Designing a nanobody against a cyanobacterial PEP-utilising enzyme mobile domain

The target is a PEP-utilising enzyme mobile domain-containing protein from unclassified Cyanobacteriota, possibly just one domain of it.

Target sequence: MEGSILVMTQLGSTDGVEGPFILVVPYTDAGWAPLLARAKGLIAEVGGRLSHGAIIAREYGIPAVMDVTQATQRLHTGQWVRLDGQTGRVEVLDPPAP

Starting nanobody, numbered sequentially along the chain: QVQLVETGGGLVQAGGSLRLSCAASGRTSSIASMAWFRQAPGTEREFVALITYDGSTNYADSVKGRFVISRDNDKNMAYLQMNSLKSEDTAIYYCGATLIFTPEYLTDPSDYGYWGQGTQVTVSS

Modelled complex:
Amino acid sequence: MEGSILVMTQLGSTDGVEGPFILVVPYTDAGWAPLLARAKGLIAEVGGRLSHGAIIAREYGIPAVMDVTQATQRLHTGQWVRLDGQTGRVEVLDPPAP
Amino acid sequence: QVQLVETGGGLVQAGGSLRLSCAASGRTSSIASMAWFRQAPGTEREFVALITYDGSTNYADSVKGRFVISRDNDKNMAYLQMNSLKSEDTAIYYCGATLIFTPEYLTDPSDYGYWGQGTQVTVSS
């Protein structure tokens, strides 16, 4: 699955964010659930298969990749990525042409 | 949009040492892992060593304890220190880079989208 990422290091406003996005966060908890309901994918720095974020992503039917160390430092909002929740991989792609 | 250039290959006696360098240019901030692979005539490209974006390393069993991979993110360089070289280490050594971020170690050549031209290492007995 491919899409544009939104990096958030803490909960905050998503004003001006249009369309579906892949959420990149350091961790997830119950406070992230409303934002995850809008996301088409999840990337987290911490958390395993039984983490809160992985469970919520499974319930929402969206792919998730957990344990991507330094994800919020290495990935940047607006980047185009391929996300594969089955293999646990996030591939940075070229941005789409304007 | 990522370019890789290997240097440091050459002829060395068995038991000797070499240090390979790989210089990355272009969209280097998107590089997740860098790795060294090698290929001898009549064989497939073989994993040697990798270093991830967070500094973790993994080695092929055949080189553990003899080779050391390192990375200088400020200079966009990867290095392979090869010690106690054996004749079976003779190969063309390739630097690879991947834009795939993952918690697993990527040891398959198909996971690497960018390659250098290779540098010959020849170990004489």

Every structure and outcome here is computed, and none is measured.

Problem. The starting nanobody is our working design, and every edit is to the binder. What does D111E in CDR3 do?

Solution. It scores far below the start. Binder D111 forms a salt bridge with target R89, but with E111 no reliable complex is predicted. Glutamate keeps the charge and adds one carbon, so geometry may be the difficulty.

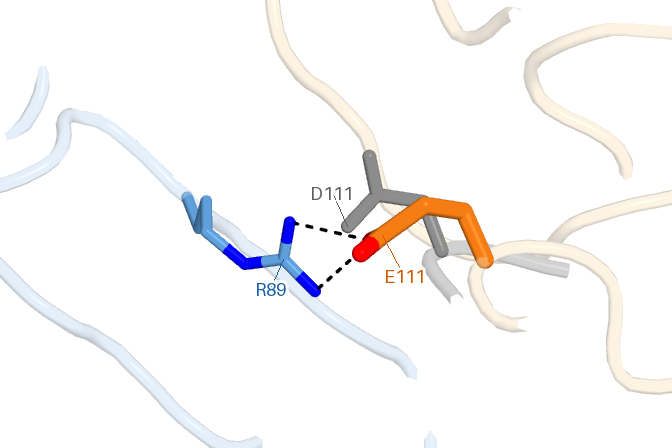
D111E beside target R89, with the old side chain gray, the new one orange and the target blue. Dashes in these pictures mark polar contacts in a single prediction; the discussion ignores those that don't recur across predictions.

Problem. How does S29Y in CDR1 fare?

Solution. We expect a much weaker binder. Binder S29 only grazes R74 on a target helix, and with tyrosine the model cannot settle on a binding position. The loop may not accommodate a large ring.

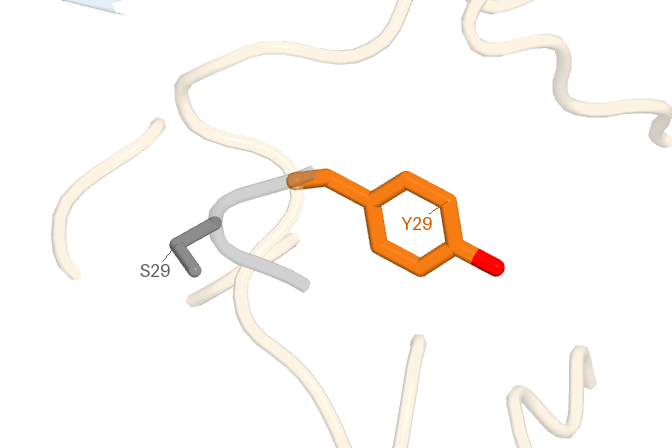
S29Y laid onto the earlier design's pose, with no target residue close enough to draw.

Problem. What about S29N?

Solution. This design scores below the working design, though less severely. Again the light touch on target R74 gives way to an uncertain complex. Both replacements outgrow serine, which suggests a preference for something small.

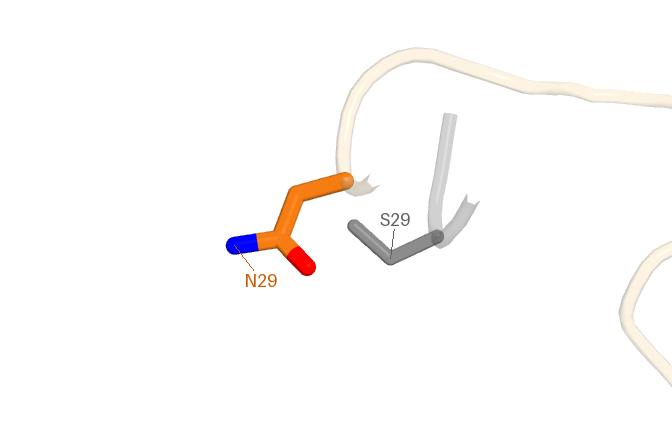
S29N, with no target residue in drawing range.

Problem. What happens with S29A+Y53F+E104R, one edit in each CDR?

Solution. The design is expected to be a much weaker binder, and its placement is unclear. Phenylalanine lacks the hydroxyl of binder Y53, which hydrogen-bonds to the target's T69 backbone. Arginine puts a positive charge where binder E104 pairs with target R89. S29A also removes a hydroxyl, and we cannot divide the blame.

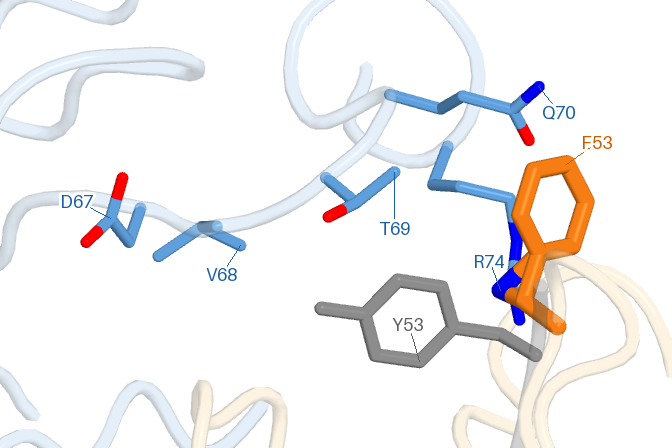
Y53F near target D67, V68, T69, Q70 and R74.

Problem. How does Y53L in CDR2 do alone?

Solution. It scores below the working design, with no dependable pose. Besides its hydrogen bond, binder Y53 rests against target T69 and R74. Leucine offers neither a flat ring nor a polar tip, and either could matter.

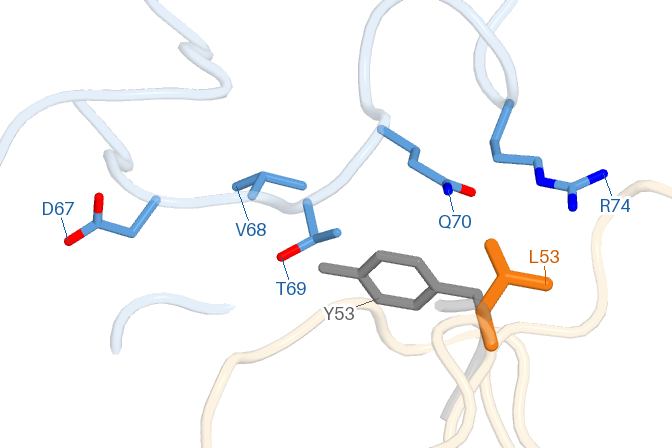
Y53L with target residues D67 to Q70 and R74.

Problem. What follows from P103K in CDR3?

Solution. It is expected to be a stronger binder and becomes the working design. Like the proline, K103 lies against target D67, but it brings a positive charge to that acidic residue and may relax the loop. Binder Y53 gains a backbone hydrogen bond to target R74, and binder F101 now presses on target V90. Binder T102 loses its hydrogen bond to the target's G88 backbone.

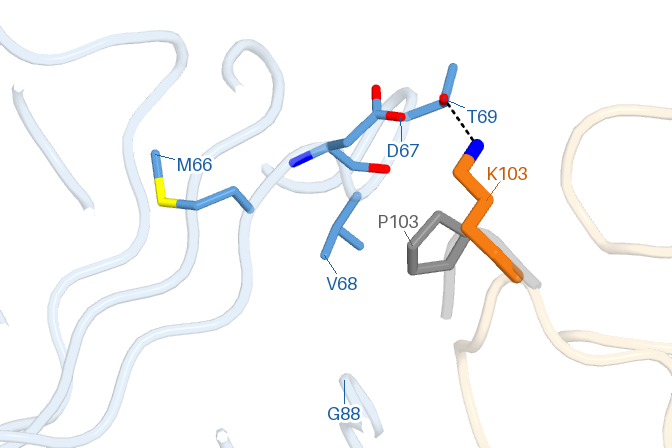
P103K among target M66, D67, V68, T69 and G88.

Problem. With K103 in place, what does S30V+E104W+L106D do, in CDR1 and CDR3?

Solution. The score falls far below that of the working design, and no convincing complex emerges. Binder S30 hydrogen-bonds to target Q79 and touches V92, and valine has no hydroxyl for that bond. Tryptophan cannot replace binder E104's salt bridge to target R89, a residue that binder L106 merely brushes. Any of the edits could contribute.

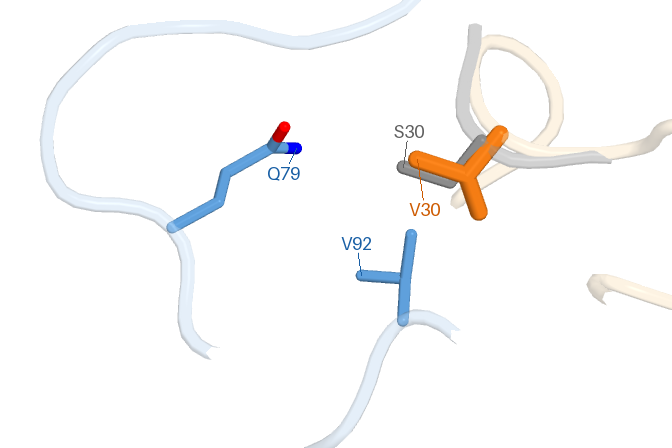
S30V beside target Q79 and V92.

Problem. How about S33V+L99R+T102G, also in CDR1 and CDR3?

Solution. Here we expect a much weaker binder, whose position is unresolved. Binder S33 has no lasting target contact. Binder L99 lies against target V92 and pairs backbones with it, while binder T102 leans on target R89. Charge beside a valine or a floppier loop could hurt, but neither is isolated.

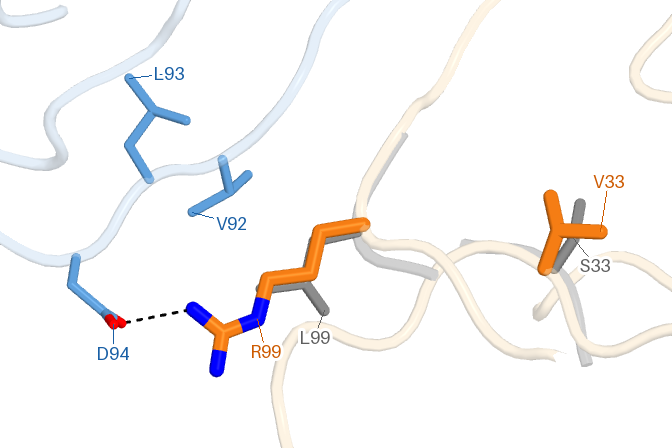
L99R and S33V, with target V92, L93 and D94.

Problem. What does T102L do by itself?

Solution. It scores far below the working design. Where binder T102 sits against target R89, leucine yields no trustworthy pose. Threonine's compact, branched shape suits an extended backbone and may help hold CDR3 along the target strand.

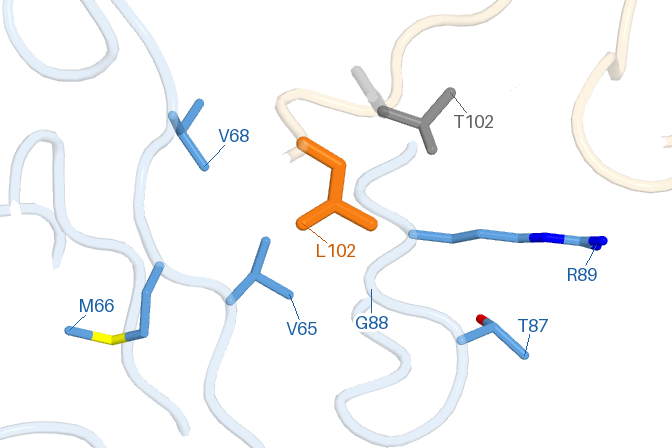
T102L near target V65, M66, V68, T87, G88 and R89.

Problem. What does D111E do now that the binder carries K103?

Solution. This time it is expected to be a stronger binder, and we carry it forward. In the K103 design, binder D111 hardly reaches target R89, whereas the longer E111 forms a salt bridge with it. Binder Y53 stops resting on target R74. P103K may have shifted the loop enough to make extra reach useful, so an edit's value depends on the rest of the sequence.

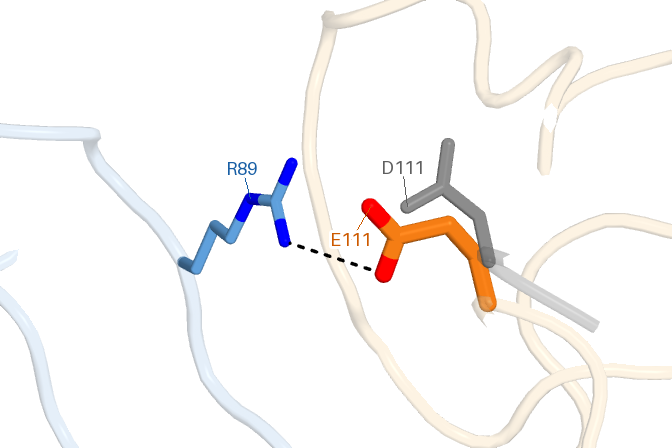
D111E with target R89.

Problem. With K103 and E111 in place, how does L106P in CDR3 fare?

Solution. It scores far below the working design, and the pose is uncertain. Binder L106 only skims target R89, so contacts explain little. Proline restricts the backbone and may distort the loop.

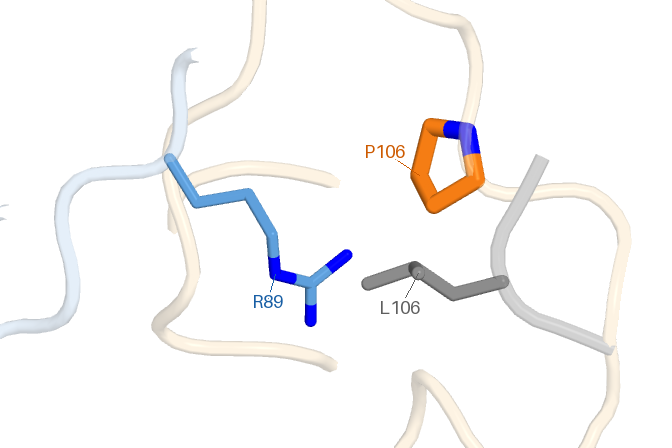
L106P near target R89.

Problem. What is the effect of S30G in CDR1?

Solution. A much weaker binder is expected. Binder S30 hydrogen-bonds to target Q79 and nestles against V92, whereas glycine loses both contacts and just grazes target R74. Even this small side chain appears to be an anchor.

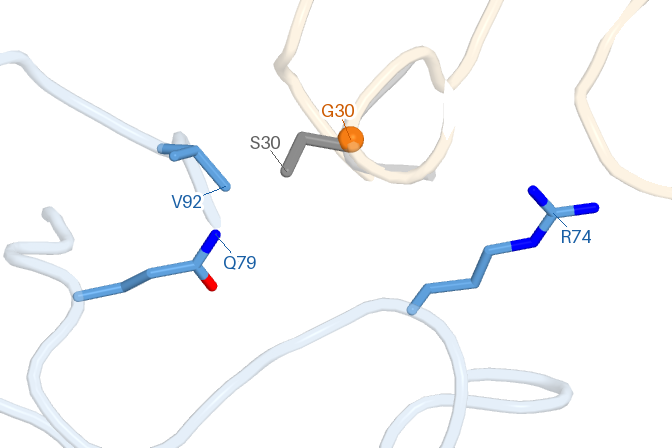
S30G with target R74, Q79 and V92.

Problem. What happens with K103S in CDR3?

Solution. The design scores below the working design. Binder K103 now touches target D67 and T69 only lightly, and serine instead brushes G88. Binder F101 gains contact with target V68, and binder T102 regains its bond to the target's G88 backbone, yet these do not compensate. Lysine outscores both proline and serine, perhaps through attraction to target D67.

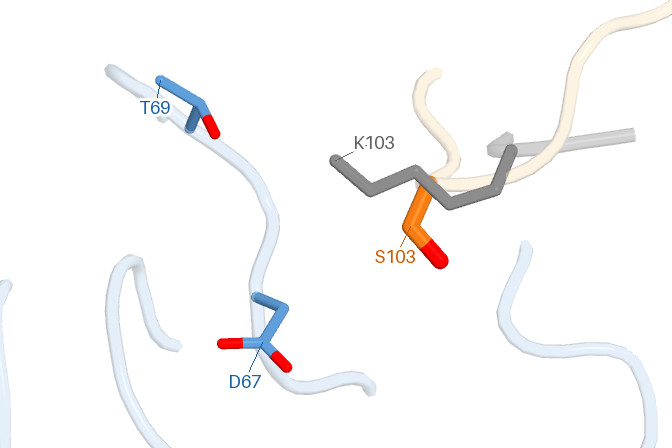
K103S beside target D67 and T69.

Problem. How does L99M+F101L+L106E do, all within CDR3?

Solution. It is expected to be a much weaker binder, with no clear docking position. Binder F101 fits against target R74, L75 and V90 and pairs backbones with V90, and leucine may fill that space poorly. But binder L99 on target V92 and binder L106 near target R89 change too, so the cause stays open.

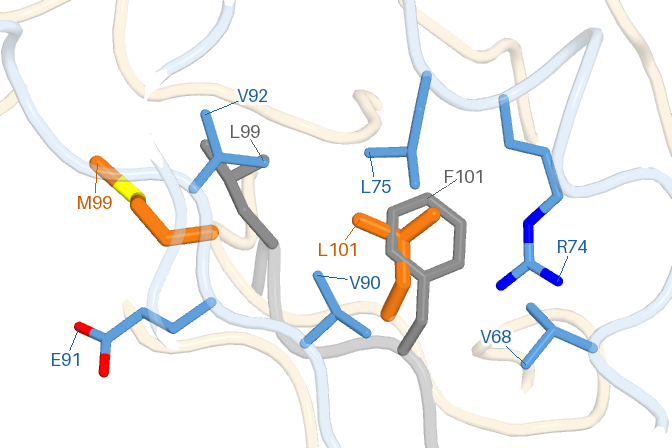
F101L and L99M, with target V68, R74, L75, V90, E91 and V92.

Problem. What about L99K alone?

Solution. It scores below the working design. Binder K99 keeps both the backbone hydrogen bond and the side-chain contact with target V92, so no lost contact explains the drop. A charged lysine probably suits that nonpolar valine less well than leucine does.

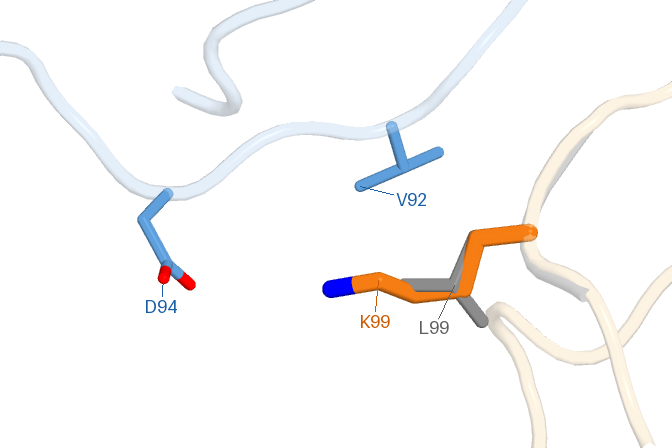
L99K near target V92 and D94.

Problem. What does D54E+S56D+T98S do, with two edits in CDR2 and one in CDR3?

Solution. We expect a stronger binder, and all three edits join the working design. Binder D54 has no steady contact by now, while the longer E54 touches target T69 and hydrogen-bonds to it. Binder positions 56 and 98 make no stable contact before or after. Binder Y53 gains packing and a hydrogen bond with target Q70, and binder S30 bonds to the target's R74 backbone. Binder framework residue R71 no longer sits near the like charge of target R74. E54 is a plausible contributor, but the credit belongs to the set.

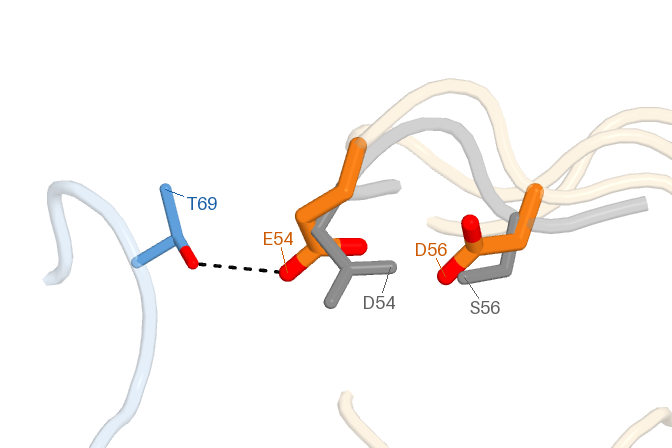
D54E and S56D, with target T69.

Problem. On this background, how does D108S in CDR3 fare?

Solution. It scores about level with the working design and is not kept. Neither side chain engages the target consistently, so this charge appears dispensable.

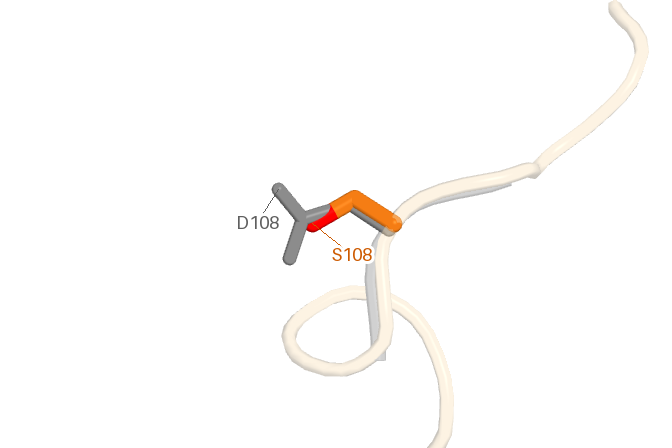
D108S, with no target residue near enough to show.

Problem. And T107I next door?

Solution. Predicted binding is essentially unchanged, so T107 stays. Neither residue holds a target contact, and the extra nonpolar surface apparently finds no partner.

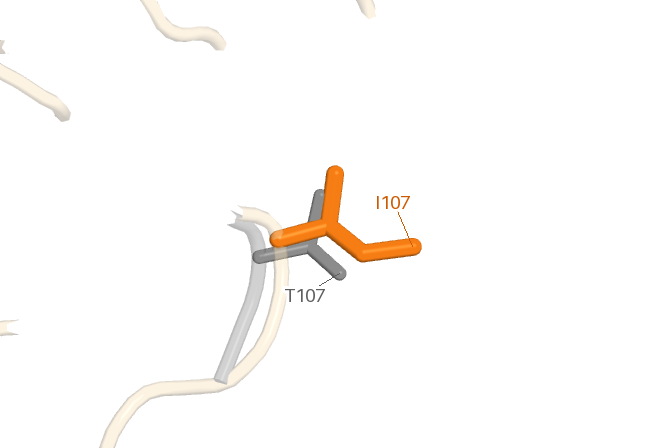
T107I, with no target residue within drawing distance.

Problem. What does F101D in CDR3 do?

Solution. It scores far below the working design and has no reliable pose. Binder F101 now sits among target V68, R74, L75 and V90. Aspartate might in principle pair with the arginine, but it probably leaves this largely nonpolar site underfilled and buries a charge.

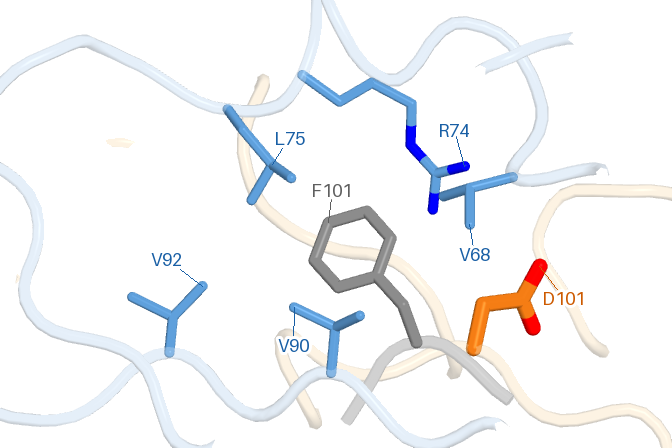
F101D laid onto the earlier design's pose, with target V68, R74, L75, V90 and V92.

The best design overall is D54E+S56D+T98S+P103K+D111E. It scores far above the start, and its interface is predicted with confidence.

Final sequence: QVQLVETGGGLVQAGGSLRLSCAASGRTSSIASMAWFRQAPGTEREFVALITYEGDTNYADSVKGRFVISRDNDKNMAYLQMNSLKSEDTAIYYCGASLIFTKEYLTDPSEYGYWGQGTQVTVSS

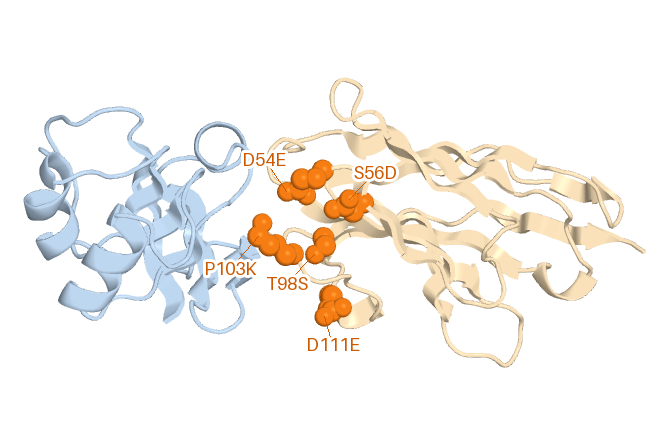
The whole final complex, with the target pale blue, the binder pale orange and the changed side chains as orange spheres.

What does this target want? The predictions favor a CDR3 that runs along its strand, with the backbones of binder L99 and F101 bonded to target V92 and V90. They favor leucine at binder position 99 and a large nonpolar ring at 101, against target V68, R74, L75 and V90. Binder I100 rests on target R89 and E91, and the compact T102 is best retained.

Around that core, the predictions favor complementary charges. Binder K103 forms a salt bridge with target D67 in the final model, and binder E104 and E111 both pair with target R89, though E111 helps only once K103 is present.

In CDR1, they favor small polar serines, with binder S29 bonded to target H76 and binder S30 to target Q79 and the R74 backbone. In CDR2, they favor Y53 against target T69, Q70 and R74, with binder E54 reaching T69. Binder Q1 adds a hydrogen bond to target D94.

The predictions argue against lysine at binder position 99, aspartate at 101, bulk at 29, glycine at 30, leucine at 53 or 102, and proline at 106. The edits tried at 107 and 108 make little difference.